# Shaping a Minibinder Against TsaB

A tryptophan on a surface helix offered a broad aromatic face at one end of the binding site. The target was TsaB from Candidatus Berkelbacteria, the dimerization subunit of the tRNA threonylcarbamoyltransferase complex, and its partner was a three-helix minibinder of 65 residues. Nothing was measured in the laboratory: all structures and effects on binding were computed.

Target sequence: MLLIIDTTNRECKVAIDDGHKIESEKWQWKGDTGTEVLKNIEKLLKKNQKALKDLKVILVNCGPGSFTGVRVGVTVANALGWSLDIPVIGYRDGELGKVLKKISKKRPTKFSSIALPYYRK

Starting binder: MSKEEEANDIAKLLVLIAKRIKPNASKKESASQLGKLFDAAVPDKKLSSEERKIYAEKFLYLLSQ

The predicted pose of the binder on its target:
């Protein structure tokens, strides 16, 4: 199951894709700490009868976007990926479809690299 | 929010997630890895060795709470 994190804009979104359907949670950024991102991930998983241990890959929008929003999203993704020993794959804003196509051909299985925020532009 | 307040929030967030998922991991090993994740979240400017030491000690402290 994939987790997708996008906190780069005022409307924040997290989503899961289990290969059959995509479910998401959205909320408005109000100077959130990463605890709001984590709360929404856990809410999404619980509503779908899933747990953090069911995650196999984390995708995170690395920007460009809000400095604070990008930083928080990347931090949550990397912390979850390291803690769960699963891959974290950063993508540039607008390139989610491209990265999804790439991983459908060859998916990494372990945490090996840290996603980095893109602050330029 | 100041840059120091944002850095503290990031450090606390890293510890929160690590404790929730890896509660039995070595605190010393966790603090080292969390330092690397923290460094990735800051601006492209590299932290000084003194700044890294301060945050490494902060991670050990927070992990012990």
């Amino acid at each position: 199951m994939l987790l997708i994190i996008d906190t780069t804009n005022r409307e924040c979104k997290v989503a899961i894709d289990d290969g059959h359907k995509i479910e998401s949670e959205k909320w408005q950024w109000k100077g959130d700490t990463g605890t709001e991102v984590l709360k929404n991930i856990e809410k999404l998983l619980k509503k779908n009868q899933k747990a953090l241990k069911d995650l196999k890959v984390i995708l995170v929008n690395c920007g460009p976007g809000s400095f604070t929003g990008v930083r928080v999203g990347v931090t949550v993704a990397n912390a979850l990926g390291w803690s769960l020993d699963i891959p974290v794959i950063g993508y540039r804003d607008g390139e989610l479809g491209k990265v999804l196509k790439k991983i459908s051909k060859k998916r990494p299985t372990k945490f090996s690299s840290i996603a980095l925020p893109y602050y330029r532009k | 929010m100041s840059k120091e307040e944002e850095a503290n929030d990031i450090a606390k967030l890293l510890v929160l997630i690590a404790k929730r998922i890896k509660p039995n991991a070595s605190k010393k090993e966790s603090a080292s890895q969390l330092g690397k994740l923290f460094d990735a979240a800051v601006p492209d400017k590299k932290l000084s060795s003194e700044e890294r030491k301060i945050y490494a000690e902060k991670f050990l402290y927070l992990l012990s709470q």

Binder helix 1 laid I10, L13, L14, I17 and I21 along a largely nonpolar strip that included target T75, V76, A79, L80 and L84. Helix 2 ran from target W82, past N78 and I114, toward R71 and Y119. Each round mutated the best design so far, called the reference, and was compared with it. Mutations and numbered positions always refer to the binder.

## Helix 1 and the central strip

Round 1 combined L13S, L16E and I17M. The variant, modelled in complex with the target, was seemingly no different as a binder. S13 gave up leucine's packing against target T75 and V76, but it and E16 formed hydrogen bonds to target T35, while M17 exchanged target L80 for L38. Gains and losses may have cancelled, and the starting design remained the reference.

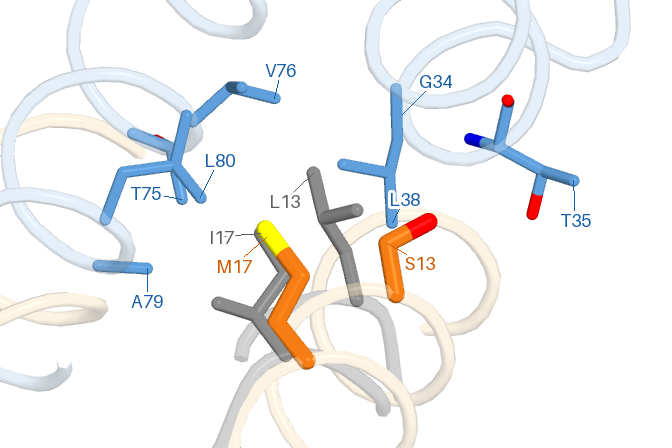
I17M and L13S near target T35, L38, T75 and V76, with old side chains gray, new ones orange and target residues blue. Each close-up shows one of several predicted models, with close polar atoms joined by dashes; the text follows the consensus of the predictions, so the two can differ.

## The face of helix 2

In round 2, L37I appeared to leave the modelled binder no better or worse at binding. Both isomers rested against target N78 and I114, suggesting that the site accepted either branching pattern. Leucine stayed.

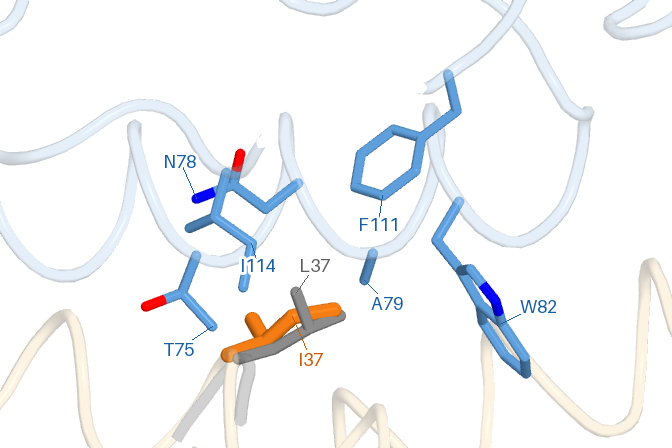
L37I beside target N78, A79 and I114.

For Q33E, in round 3, predicted affinity stayed level with the reference. Glutamate lay against target W82 as the similarly shaped glutamine had, and its charge found no partner. The mutation was not kept.

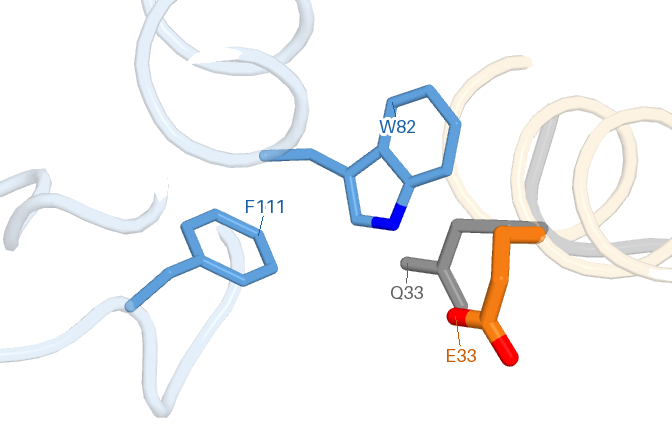
Q33E with target W82 and F111.

Round 4 tested K45M, and the prediction was, in short, far better. Lysine had made no lasting contact, whereas methionine packed against target R71, and binder D44 gained a salt bridge to the same arginine. Removing a positive charge probably made this region more hospitable to R71, whose hydrocarbon stem could also accept a flexible nonpolar neighbour. This variant became the reference.

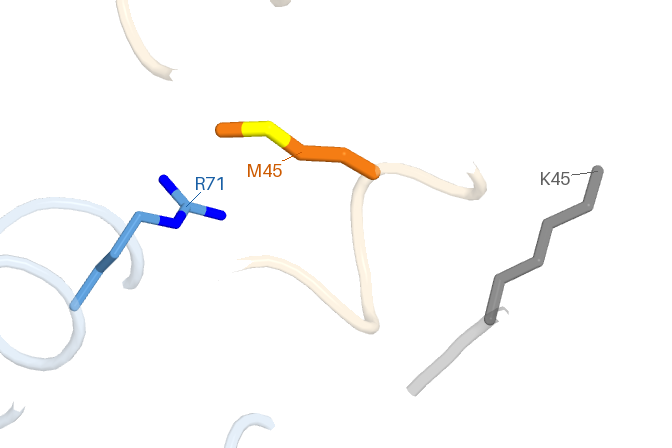
K45M beside target R71, with the old binder laid onto the new pose.

The Q33I variant of round 5, modelled with the target, was seemingly a weaker binder and was set aside. Isoleucine still touched target W82, but the binder shifted. Its K36 and L37 gained contact with the tryptophan, while I10 lost target R71 and T75, and E6 lost a hydrogen bond to target T68. Gains at one end of the site may have cost more at the other.

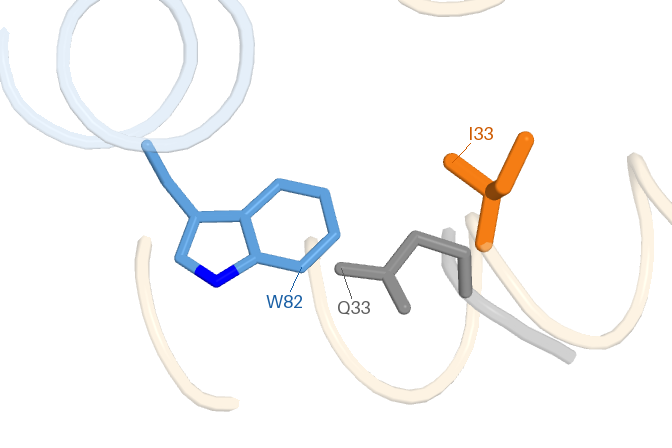
Q33I beside target W82, with the old binder superimposed on the new pose.

## Where the two helices meet the target

In round 6, E6R, I10K, L37I and D44E appeared to leave the modelled binder far worse at binding, and were dropped. E6 had formed a salt bridge with target R71, and I10 had packed against target R71 and T75. Neither replacement held a contact, plausibly because the arginine repelled them. I37 and E44 kept their main partners, making the new positive charges the likelier cause.

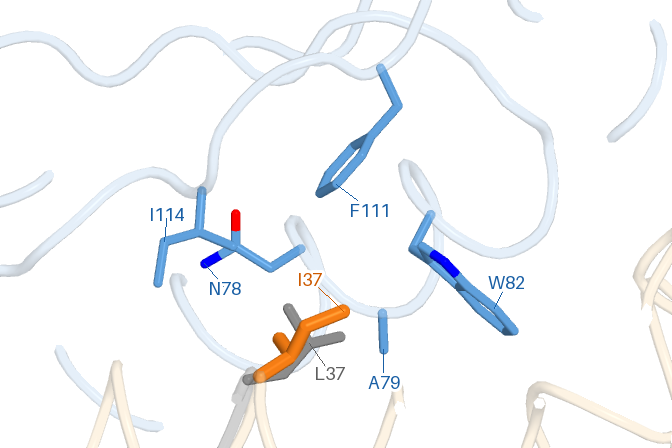
L37I among target N78, W82 and I114.

For round 7's combination of I17E, K22R and P43S, predicted affinity fell steeply, so the reference stood. I17 had nestled among target V76, A79 and L80. Glutamate kept only A79 of these, and a new hydrogen bond to target S83 probably could not repay the cost of placing a charge in nonpolar surroundings. The other mutations also shed contacts: target W82 and S83 at loop position 22, and target Y119 at position 43.

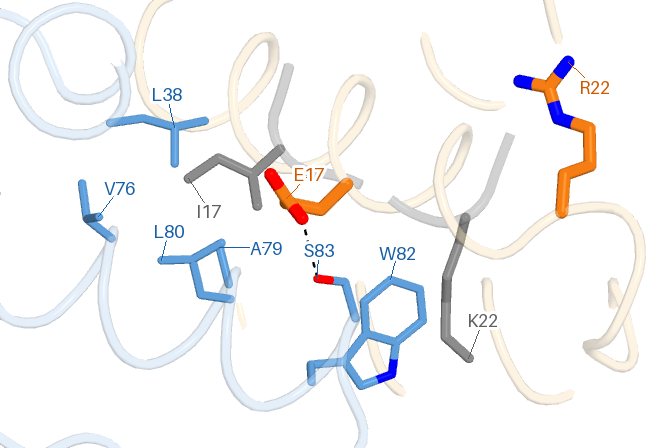
I17E and K22R near target V76, A79, L80, W82 and S83.

Round 8 brought E6Q, L37V and M45F, and the computed verdict was far worse. Q6 held target R71 by a hydrogen bond instead of a salt bridge, the shorter V37 no longer reached target A79, and F45 met R71 as methionine had. Binder I10 also lost target T75. Several small losses may have added up, but none was isolated, and the set was discarded.

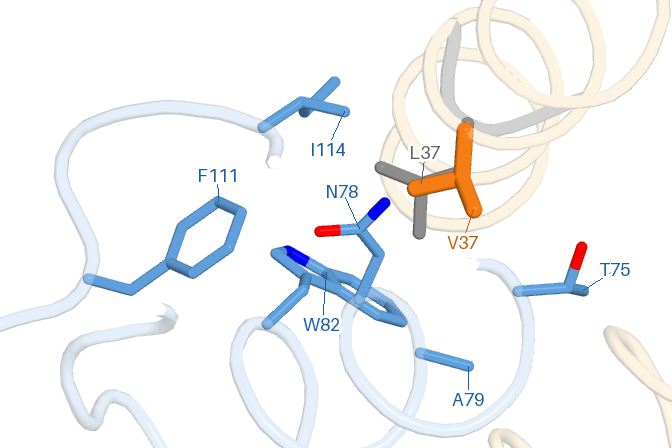
L37V facing target N78, A79 and I114.

The round 9 variant, carrying I21S, K22R, Q33K and A40Y, was modelled as a much weaker binder and was not retained. I21 had packed against target L52, S83 and L84, which the small, polar serine only grazed. R22 bonded to the backbone of target S83, K33 stayed on target W82, and Y40 reached target I114 as binder L37 lost it. Poorer nonpolar packing was a plausible cause.

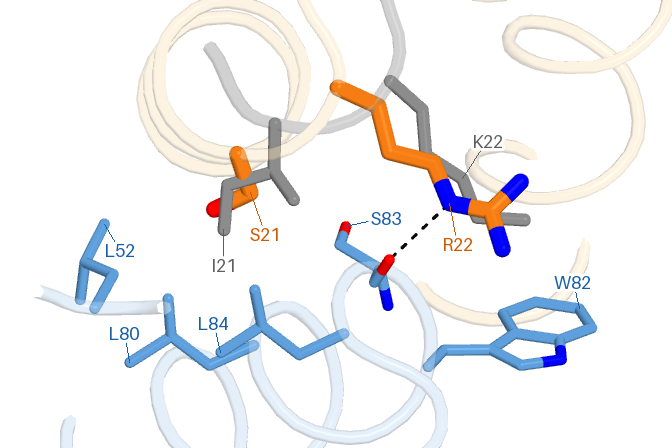
I21S and K22R near target L52, S83 and L84.

In round 10, L37N alone appeared to leave the modelled binder far worse at binding, and was rejected. Leucine had fitted against target N78, A79 and I114, but asparagine scarcely reached them, and binder L34 lost target W82. Together with the neutral isoleucine of round 2, this suggested that position 37 needed nonpolar bulk.

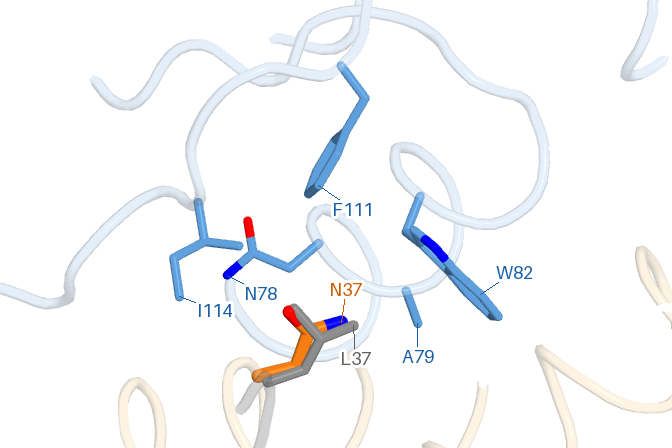
L37N beside target N78, A79 and I114.

## Around the target's tryptophan

With A18V, I21V, Q33I and L37I in round 11, predicted affinity rose, and all four entered the reference. V18 packed against target W82, which alanine had only brushed, and I33 stayed on the ring. Binder A25 and E29 joined them as L34 withdrew. V21 kept target S83 and L84, and I37 kept target N78 and I114. Fuller enclosure of the tryptophan may explain the gain. Q33I alone had been unfavorable, so a single mutation was a poor guide to the combination.

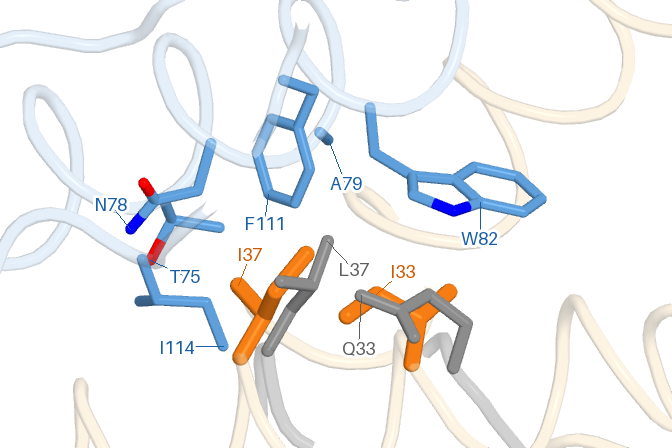
L37I and Q33I with target N78, W82 and I114.

Round 12 introduced K28E, S30A and F59I, and the prediction was, in a word, better. Position 30 touched target W82 before and after, while position 28 in helix 2 and position 59 in helix 3 had no persistent target partner. The contacts did not explain the gain. All three mutations were carried forward.

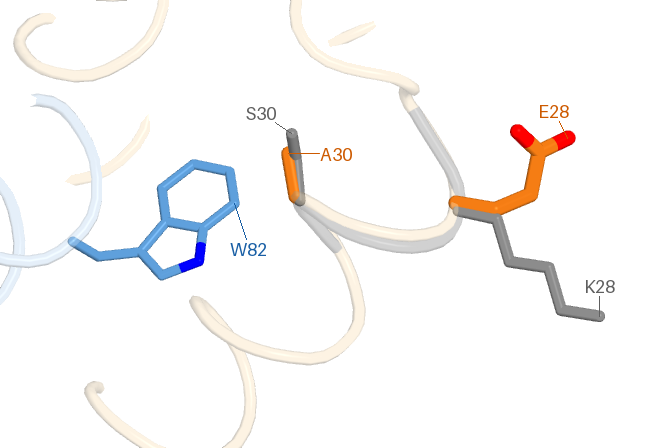
S30A and K28E shown with target W82.

## Between the target's arginine and tryptophan

The round 13 variant, with E6T, E29D, K36R and D44M, seemed a much weaker binder when modelled. Both salt bridges to target R71 disappeared, although M44 packed against target F67 and Y119. The shorter D29 nearly lost target W82, and position 36 remained marginal. Leaving the arginine without an acidic partner was a likely cost, and the reference was unchanged.

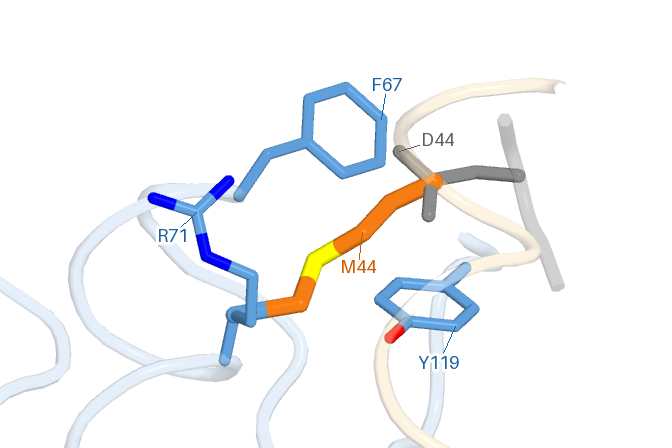
D44M among target F67, R71 and Y119.

In round 14, V18A, I33Q, I37L and M45K restored four starting residues and appeared to leave the modelled binder far worse at binding. Positions 18 and 25 lost their packing on target W82, K45 let go of target R71, and D44 lost target Y119. The result agreed with rounds 4 and 11 without separating their contributions, and the reversions were dropped.

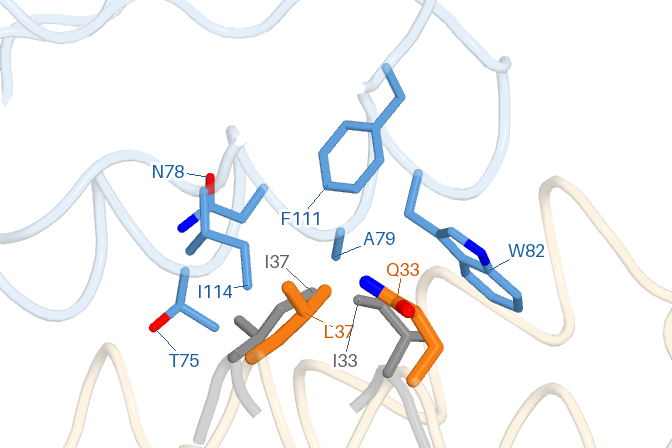
I37L and I33Q near target N78, W82 and I114.

For D44N, in round 15, predicted affinity fell relative to the reference. Asparagine preserved the packing against target Y119 but replaced the salt bridge to target R71 with a hydrogen bond. Because the two side chains are nearly the same size, this single mutation pointed to the value of the charge itself. Aspartate stayed.

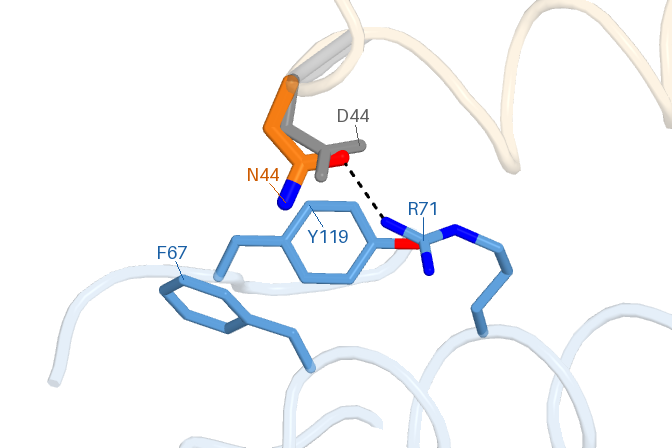
D44N beside target F67, R71 and Y119.

Round 16 combined D9N, A30M and I33P, and the computed outcome was worse. N9 loosened its contact with target T33. M30 and P33 still met target W82, but binder A25 and E29 no longer did. Proline, which lacks a backbone amide hydrogen, may have disturbed helix 2, or methionine may have crowded the ring's other neighbours. None was kept.

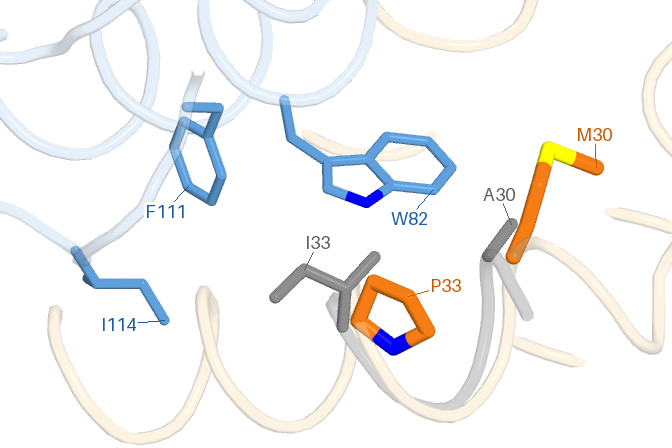
I33P and A30M near target W82, F111 and I114.

## The rim and outer surface

The S64K variant of round 17, modelled in the complex, was seemingly no different as a binder. Neither residue at this helix 3 position engaged the target, so the added charge presumably faced solvent. Serine was retained.

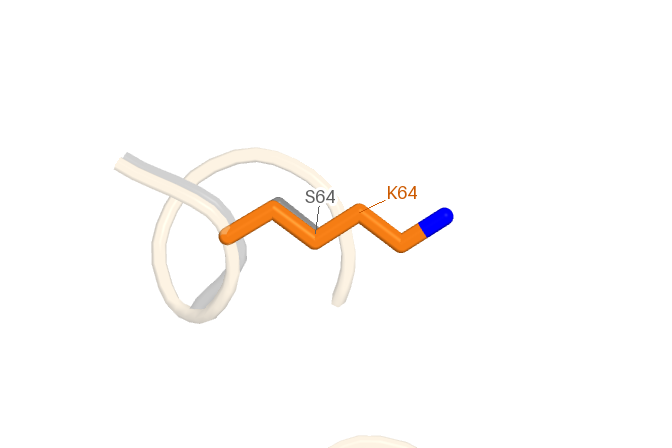
S64K, with no target residue close enough to be drawn.

In round 18, E6Q, K22Q, K36Y and P43W appeared to leave modelled binding no better or worse, and were not adopted. Q6 lost target T68 and kept only a hydrogen bond to target R71, while Q22 lost target W82. In return, Y36 packed against target I114, and W43 bonded to the backbone of target P117. Either these gains compensated, or the charge at position 6 mattered less than earlier combinations had suggested.

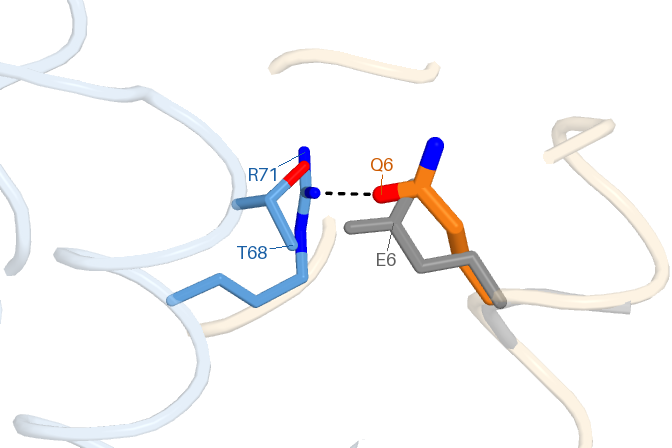
E6Q beside target T68 and R71.

For R20K, in round 19, predicted affinity stayed level. At this helix 1 position, lysine gave up packing against target L38 but preserved the salt bridge to target E42, suggesting that either positive residue would serve. Arginine remained.

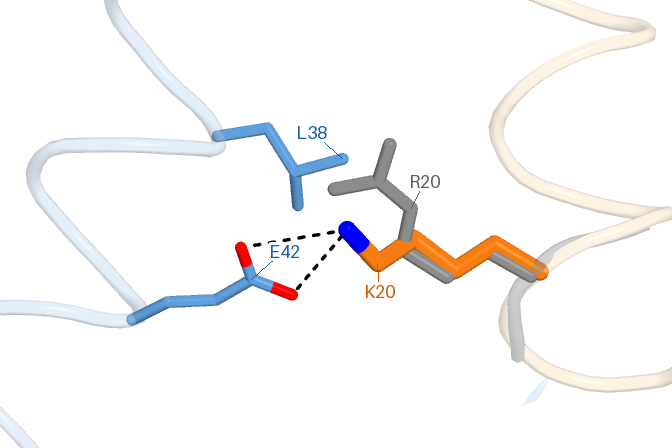
R20K with target L38 and E42.

## The whole interface

The best design was the reference established in round 12, which was predicted to bind far better than the start, with a confidently modelled interface. It carried A18V, I21V, K28E, S30A, Q33I, L37I, K45M and F59I.

Final binder: MSKEEEANDIAKLLVLIVKRVKPNASKEEAASILGKIFDAAVPDMKLSSEERKIYAEKILYLLSQ

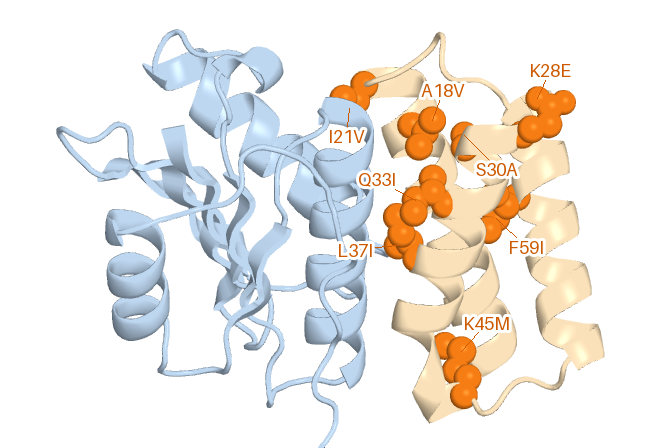
The final complex, with the target pale blue, the binder pale orange and side chains that differ from the start as orange spheres.

The predictions favored a nonpolar core, with binder I10, L13, L14, I17 and V21 along the target's central strip and leucine or isoleucine at position 37. Around target W82, they favored a close collar that included binder V18, A25, E29, A30 and I33, though its support came from combined mutations. At target R71, they favored methionine at position 45 and a negative charge at 44, with binder E6 as a second, possibly replaceable, acidic partner. Either arginine or lysine at position 20 suited target E42.

The clearest choices to avoid were lysine at 45, asparagine at 37 or 44, and Q33I without its accompanying mutations. On the less direct evidence of combinations, the predictions also disfavored positive charges at 6 and 10, glutamate at 17, serine at 21 and proline at 33.